# Mutating a minibinder against an OmpA-like domain

The target was an OmpA-like domain-containing protein from Alphaproteobacteria: MDRRAIVDIIAERLEQILPCYSLGSRARWSDKCNSGLAVIEALQIEGHTDADGSAFNNMVLSTARANSTFAAMTDREPGLIDHLNFRNQPVISVAGYGEMRPVAPNDSPEDKATNRRMDLRIIMYVPRQTEEIERIREKLSAGLSGEQP

The starting design was a 77-residue minibinder: MSEEERIEAKLERLREKIRKTKGFVSEEKFKVGGGEVKAKELRLPIPDDVDDEEEIDLLMEYFKYFAMAFMFRFRRR

This is the structural model for those sequences.
Amino acid sequence: MDRRAIVDIIAERLEQILPCYSLGSRARWSDKCNSGLAVIEALQIEGHTDADGSAFNNMVLSTARANSTFAAMTDREPGLIDHLNFRNQPVISVAGYGEMRPVAPNDSPEDKATNRRMDLRIIMYVPRQTEEIERIREKLSAGLSGEQP
Amino acid sequence: MSEEERIEAKLERLREKIRKTKGFVSEEKFKVGGGEVKAKELRLPIPDDVDDEEEIDLLMEYFKYFAMAFMFRFRRR
Repeated sequence: MDRRAIVDIIAERLEQILPCYSLGSRARWSDKCNSGLAVIEALQIEGHTDADGSAFNNMVLSTARANSTFAAMTDREPGLIDHLNFRNQPVISVAGYGEMRPVAPNDSPEDKATNRRMDLRIIMYVPRQTEEIERIREKLSAGLSGEQP
Repeated sequence: MSEEERIEAKLERLREKIRKTKGFVSEEKFKVGGGEVKAKELRLPIPDDVDDEEEIDLLMEYFKYFAMAFMFRFRRR
């Protein structure tokens, strides 16, 4: 399966999952899908390179790859940019890391191929106190109906 | 066992299946007051190549169970 088809499927699956764990106009929370009241803070498309070439060029390349992936995902699922965190900010974003976050040594072609990757980084909202749980429920529930007082 | 322990066992089984498909997941731990360690971040690969959609579905299932595990701790004081 080629890379574009993989990215398209990931975009489709994210749009199926995110309505249950996010806020905004596309939120569709239910107790069945998210009884734990989890909320996503950020969903970041990360680009990474191996250590070959210059660090600056690798930073540029990794950021460009993340941007291209974001463009493909939002082309397939335009609603992805409408999922909001607890502060009403879109959850989705991109980052390039160049060569700075290897997951393997850069010693072999296989290691380099492993480090040349795209990751999806998912950050959960951390409530500061248990009292915030009810406020989270209220925000998730409010998106369900679209009703206003 | 407890619901949290069952969810963590499911996450472990999913990690093993994902590892066999050349995938890699990682969770970044952070400290909550009093020394408790909780993972609030998850990294999933966006693969370059997969044999079928099931490999992608394993990654997405991991995401869902991770979200369950994360919030469970705040409801069980």

All structures and binding outcomes here are predictions drawn from modelled interfaces, not measurements.

The site combined a strand edge with a neighboring helix. Binder residues 40 to 46 ran alongside target residues Met118 to Met124, paired through backbone hydrogen bonds. The binder's second helix covered a hydrophobic surface that included target Ile6, Ile9, Leu14, Ile17 and Ile122, and it formed salt bridges with target Arg13. Each variant was built on the best design so far, called the working design, and compared with it. All mutations were in the binder.

1. Asp49Gln replaced a loop aspartate that hydrogen-bonded to the backbone of target Met1. The variant was predicted to engage the target about as strongly as the working design did, and it was not kept. Gln49 only grazed target Met1 and Ile6, while binder Arg75 gained a hydrogen bond to the backbone of target Gly36. The original bond was probably worth little, or its loss was offset.

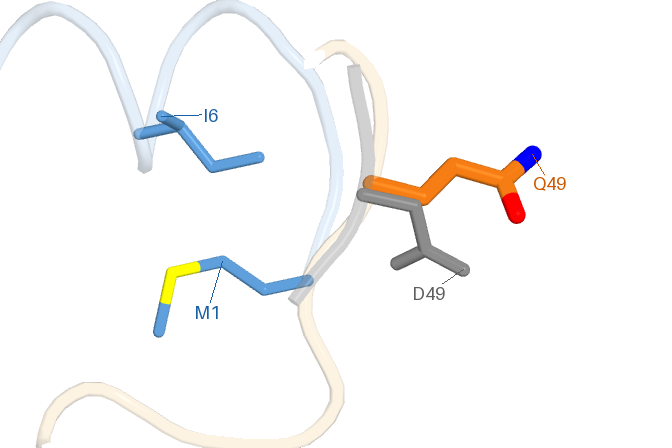
Asp49Gln is shown near target Met1 and Ile6, with the old side chain gray, the new one orange and target residues blue. Dashes in these pictures mark polar contacts in a single prediction; the discussion ignores those that don't recur across predictions.

2. Ile46Pro, Phe70Trp and Arg75Ile were made together. In the binder's pairing strand, Ile46 had shared a backbone hydrogen bond with target Met118 and packed against it and target Ile10, Asp119 and Leu120. In the second helix, Phe70 had covered target Met124 to Val126, and Arg75 had brushed target Ser35 and Gly36. For this variant, the predicted affinity declined, and it was dropped. Pro46 touched only target Arg117, Trp70 traded target Tyr125 for Ala38, and Ile75 just reached target Ile133. Binder Val50 also let go of target Met1. Proline has no amide hydrogen and suits strands poorly, so disrupted pairing was a plausible cause, although no mutation was tested alone.

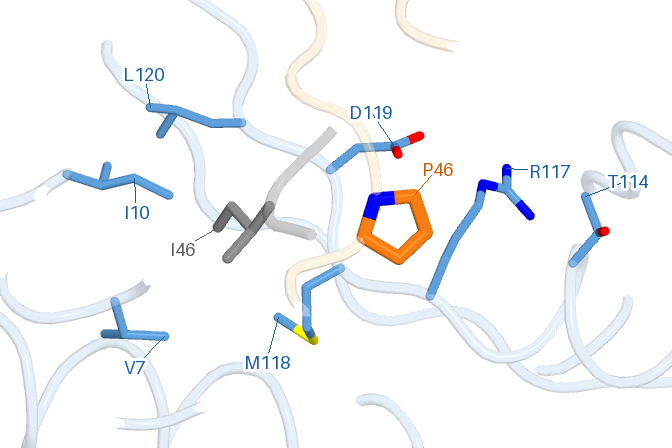
Ile46Pro is shown with target Ile10, Arg117, Met118, Asp119 and Leu120.

3. Arg75His changed the helix residue that lightly touched target Ser35 and Gly36. One would expect this variant to bind about as tightly as the working design, which stayed in place. His75 made no lasting contact with the target, suggesting that the arginine had contributed little.

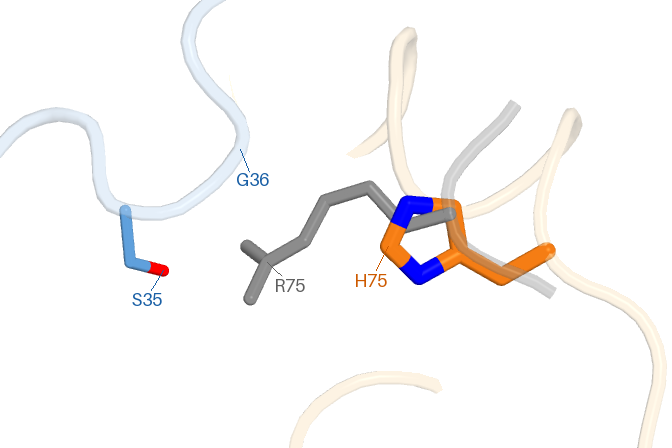
Arg75His is shown with target Ser35 and Gly36.

4. Arg43Val, Ile46Arg and Ala67Phe altered both strand and helix. Arg43 had formed a salt bridge with target Glu46, Ile46 had paired with target Met118, and Ala67 had rested against target Tyr21. In the model, the combination seemed strongly unfavorable to binding, and it was discarded. Val43 touched target Asp119 and Arg121 but offered no salt bridge. Arg46 gave up the pairing and turned to target Thr114 and Arg117, while Phe67 spread over target Tyr21, Ala38, Ile122 and Met124. The losses along the strand may have been responsible, but crowding by the phenylalanine could not be excluded.

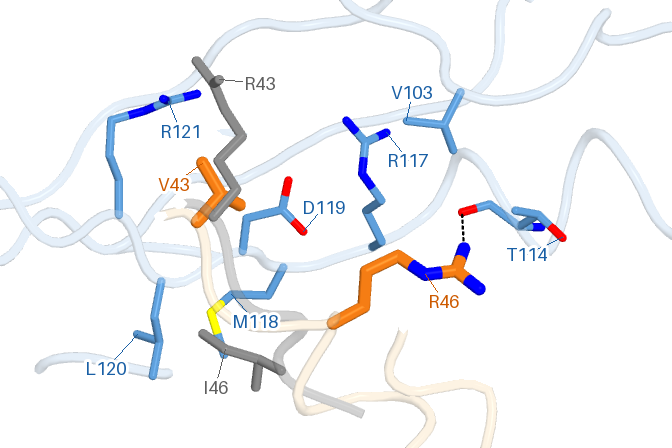
Ile46Arg and Arg43Val are shown with target Thr114 and Arg117 to Arg121, with the old binder laid onto the new pose.

5. Ala67Leu enlarged the small helix residue next to target Tyr21. Against the target, this form was predicted to perform on a par with the working design, and it was not adopted. Leu67 reached target Ile40 and Met124 as well as Tyr21, but binder Phe63 lost target Ile40 and binder Phe74 lost target Pro127. The extra bulk apparently redistributed the packing without a net gain.

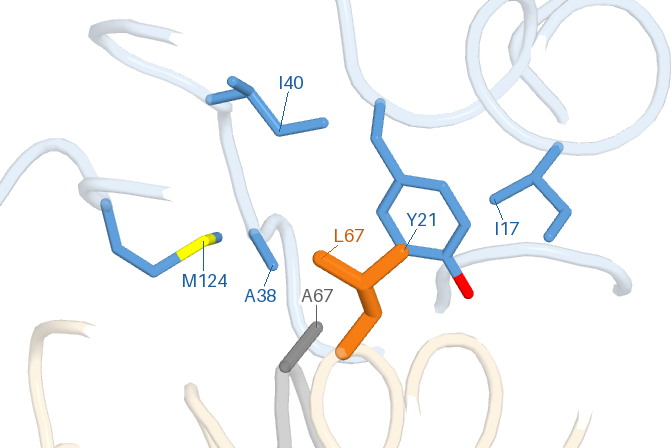
Ala67Leu is shown with target Tyr21, Ile40 and Met124.

6. Ala67Pro put a compact ring at the same position beside target Tyr21. The computed verdict was improved binding, and this variant became the working design. Pro67 lay against target Tyr21 and Met124. Elsewhere, the backbone of binder Lys64 gained a hydrogen bond to target Tyr21, binder Glu3 gained one to target Ser35, and binder Arg43 met target Asp119. Leucine had also reached Met124, so that contact alone was an unlikely explanation. Proline often bends a helix, and here it may have seated the neighboring residues better.

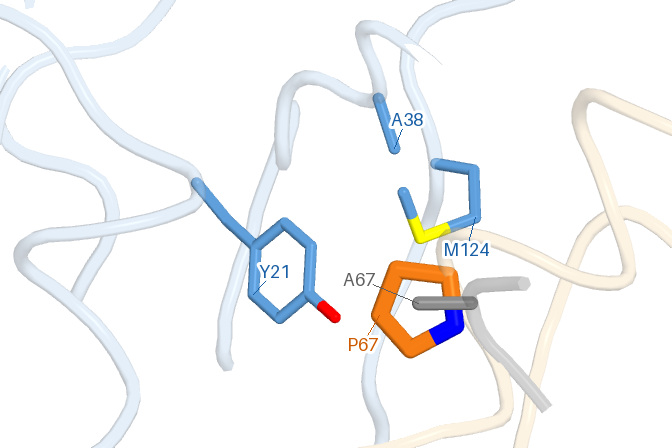
Ala67Pro is shown with target Tyr21, Ala38 and Met124.

7. Asp51Thr, Asp57Asn and Met68Gln came as a set. Loop residue Asp51 had no stable partner, while in the helix Asp57 had a salt bridge with target Arg13 and Met68 lay against target Tyr21 and Asn34. The variant was modelled to engage the target about as strongly as the working design did, and it was set aside. Thr51 skimmed target Met1 and Ile6, and Asn57 held target Arg13 by a hydrogen bond. Gln68 added hydrogen bonds to target Cys33, Ser35 and Gly36. Polar groups must shed water to form such bonds, which may have cancelled the benefit.

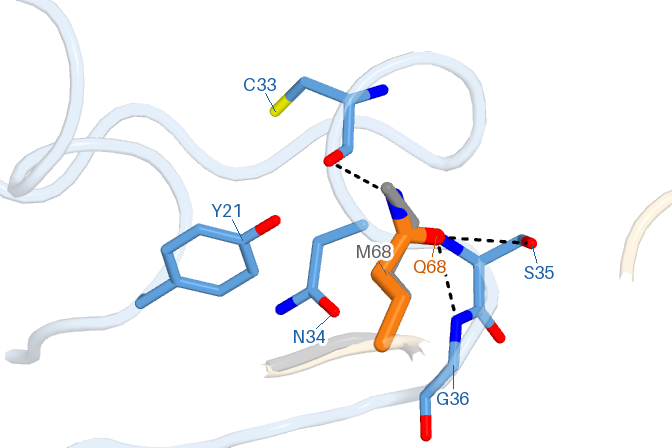
Met68Gln is shown with target Tyr21 and Cys33 to Gly36.

8. Asp48Glu lengthened an acidic loop residue that formed salt bridges with target Arg3 and Arg65. The predicted affinity held steady, and Asp48 was retained. Glu48 kept only the bridge to target Arg3, so one charge partner appeared to be enough here.

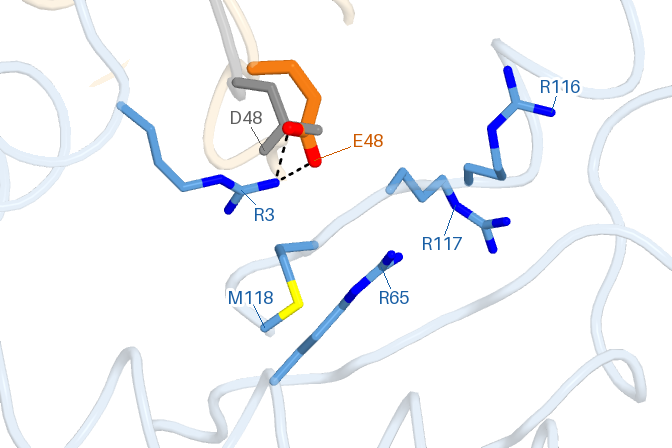
Asp48Glu is shown with target Arg3, Arg65 and Arg116.

9. Pro45Arg, Asp51Thr and Phe74Trp were combined. Pro45 in the strand had made only glancing contact with target Met118 and Asp119, Asp51 had no regular contact, and Phe74 in the helix had touched target Pro127, Gln129 and Ile133. This form was predicted to perform better than the working design, and all three mutations were carried forward. Arg45 formed a salt bridge with target Asp119 and leaned on target Val103, despite the nearby positive charge of target Arg117. Thr51 made a backbone hydrogen bond with target Met1. Trp74 kept the old packing, added target Thr130 and hydrogen-bonded to the backbone of target Pro127, as an indole can and a phenyl ring cannot. These gains seemingly outweighed the loss of binder Ile46's packing against target Ile10 and Leu120, though none could be credited individually.

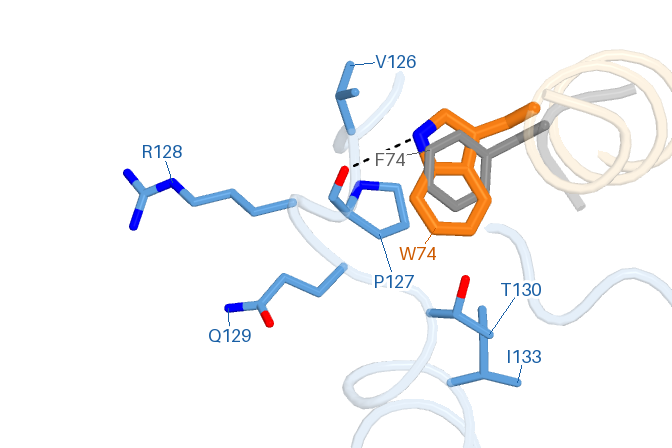
Phe74Trp is shown with target Pro127, Gln129, Thr130 and Ile133.

10. Glu3Arg in the first helix accompanied Leu42Arg and Arg43Ala in the strand. Glu3 had hydrogen-bonded to target Ser35, Leu42 had paired with and packed against target Ile122, and Arg43 had bridged to target Glu46. One would expect this variant to bind far more weakly than the working design, and it was rejected. Binder Arg3 still bonded to target Ser35. Arg42 kept its backbone bond but lost the packing, and Ala43 touched only target Arg121. Likely costs were a charge placed beside a hydrophobic surface and the missing salt bridge, which variant 4 had also lacked.

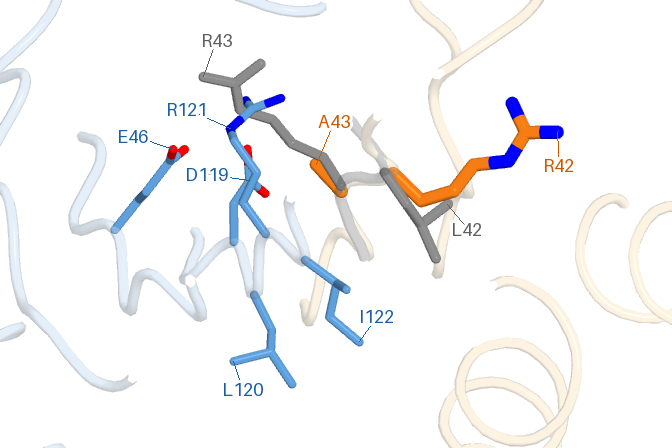
Arg43Ala and Leu42Arg are shown with target Glu46, Arg121 and Ile122.

11. Lys40Ala shortened a loop residue that paired with the backbone of target Met124 and lay against target Val126. The mutation seemed inconsequential for predicted binding and was not kept. Ala40 lost the side-chain contact but preserved the hydrogen bond, suggesting that this position acted mainly through its backbone.

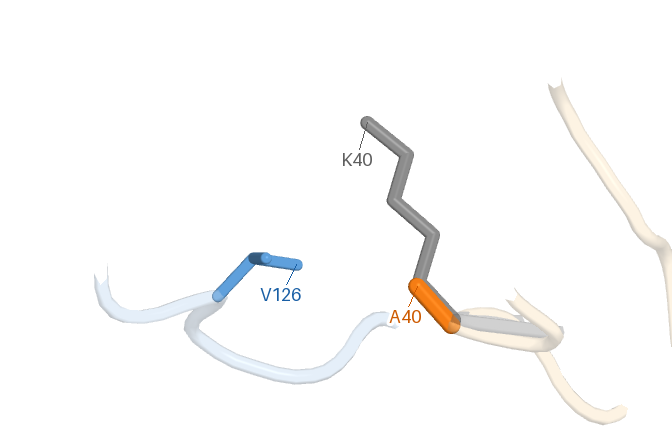
Lys40Ala is shown with target Val126.

12. Asp57Asn, Lys64Gln and Met68Gln placed three amides along the second helix. Asp57 had bridged to target Arg13, Lys64 had contacted target Ile17 and Tyr21, and Met68 had touched target Tyr21, Cys33 and Asn34. In the model, this form performed on a par with the working design, which was left unchanged. Gln64 added a hydrogen bond to target Arg13, and Gln68 again bonded to target Cys33, Ser35 and Gly36. Neither Asn57 nor binder Glu53 now formed a salt bridge with target Arg13, so those bridges were probably minor or replaceable.

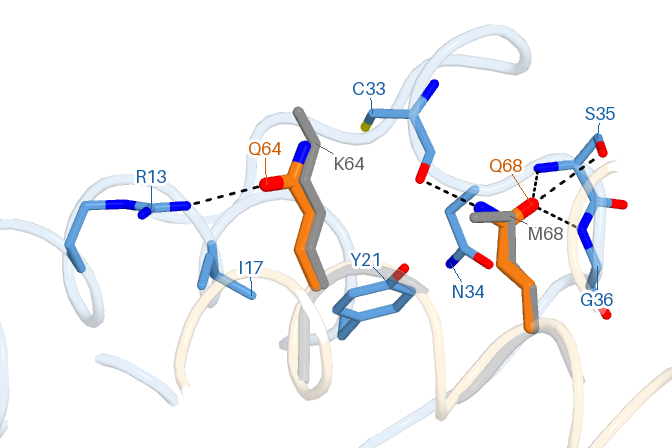
Met68Gln and Lys64Gln are shown with target Arg13, Ile17, Tyr21 and Cys33 to Gly36.

13. Met68Gln was made alone, replacing the methionine next to target Tyr21, Cys33 and Asn34. The computed verdict was essentially unchanged binding, and Met68 stayed. Gln68 made the same hydrogen bonds to the target loop as in variants 7 and 12. With no other mutation to mask their effect, these bonds appeared to be worth about as much as the methionine's packing.

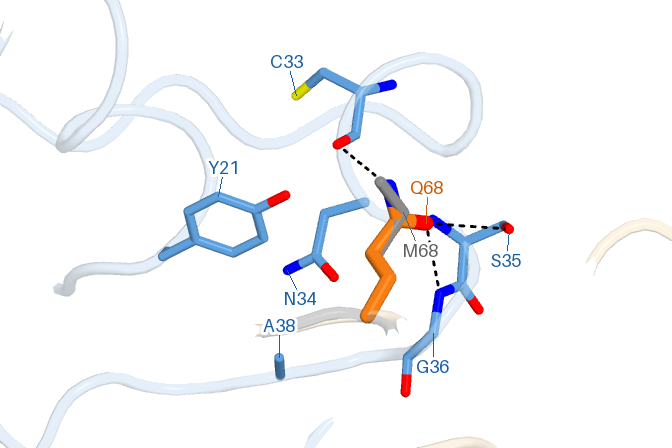
Met68Gln is shown with target Tyr21, Cys33 to Gly36 and Ala38.

14. Phe72His changed a helix residue that rested on target Gly36. The variant was predicted to engage the target about as strongly as the working design did, and it was not adopted. His72 had no persistent contact, and binder Met68 lost target Cys33. Both contacts were probably peripheral.

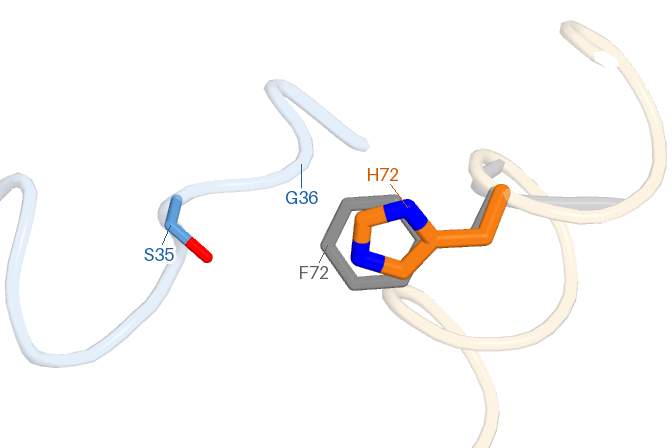
Phe72His is shown with target Ser35 and Gly36.

15. Leu44Val trimmed a strand residue that paired with target Leu120 and packed against both it and target Ile122. The modelled affinity held steady, and Leu44 was retained. Val44 kept the backbone bond but lost the packing, while binder Met60 gained contact with target Leu120. That compensation, along with valine's preference for strands, may explain the tolerance.

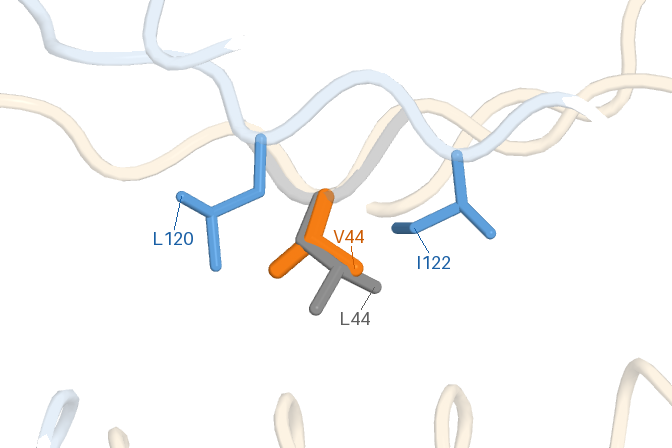
Leu44Val is shown with target Leu120 and Ile122.

16. Leu44Trp, Asp48Ile and Phe63Val were made together. Leu44 had lain against target Leu120 and Ile122, and Asp48 had a salt bridge with target Arg65 and a backbone bond with target Arg116. Phe63 had reached from the helix into a pocket of target Leu14, Ile17, Leu18, Ile40, Leu43 and Ile122. One would expect this variant to bind much more weakly than the working design, and it was dropped. Trp44 lost target Ile122, Ile48 sat among target arginines without a salt bridge, and Val63 reached only target Ile17 and Ile122. Underfilling the pocket was a likely cause, although the other two mutations may have shared the cost.

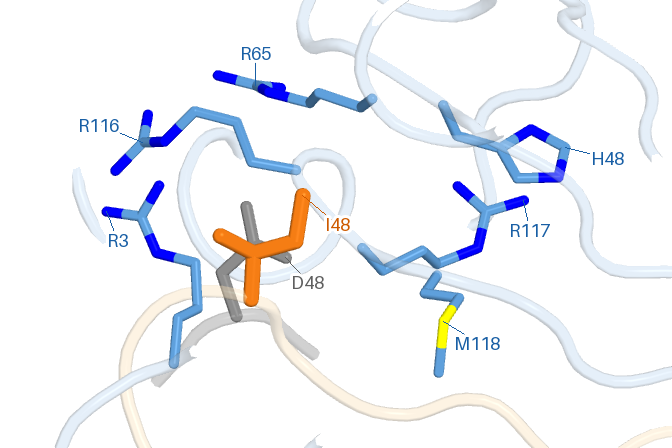
Asp48Ile is shown with target Arg3, Arg65, Arg116 and Arg117.

The best design overall was variant 9, which carried Pro45Arg, Asp51Thr, Ala67Pro and Phe74Trp and was predicted to bind far better than the starting design.

Its sequence was: MSEEERIEAKLERLREKIRKTKGFVSEEKFKVGGGEVKAKELRLRIPDDVTDEEEIDLLMEYFKYFPMAFMFRWRRR

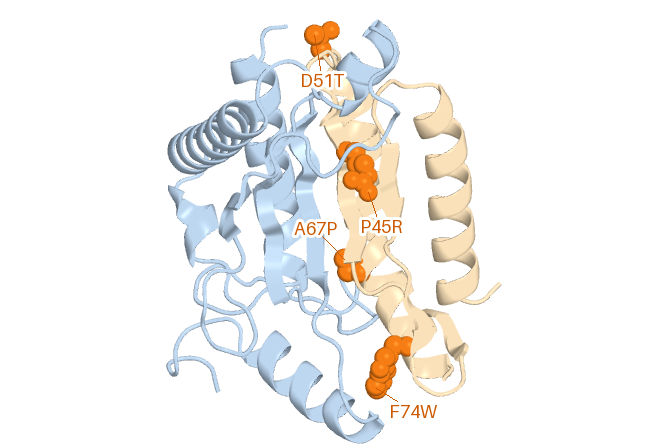
The final complex is shown with the target pale blue, the binder pale orange and the side chains that differ from the start as orange spheres.

Against this target, the predictions favored a binder strand paired along target Met118 to Met124 through the backbones of binder positions 40, 42, 44 and 46. The preferred design had aliphatic side chains at 42, 44 and 46, with arginines at 43 and 45 facing target Glu46 and Asp119. Alanine was tolerated at 40 and valine at 44. In the following binder loop, either acidic residue suited position 48 among the target's arginines, and Thr51 bonded to target Met1.

On the binder's second helix, the predictions favored a large hydrophobic residue at 63, proline at 67 beside target Tyr21, and tryptophan at 74 against target Pro127. Only the proline's benefit was isolated, and the preferences at 42, 43, 45, 46, 51, 63 and 74 were inferred from combined mutations. Glutamine at 49 or 68 and histidine at 72 or 75 brought no predicted gain. The predictions argued against combinations that broke the strand pairing at 46, put a charge at 42, removed the salt bridge at 43 or shrank the side chain at 63.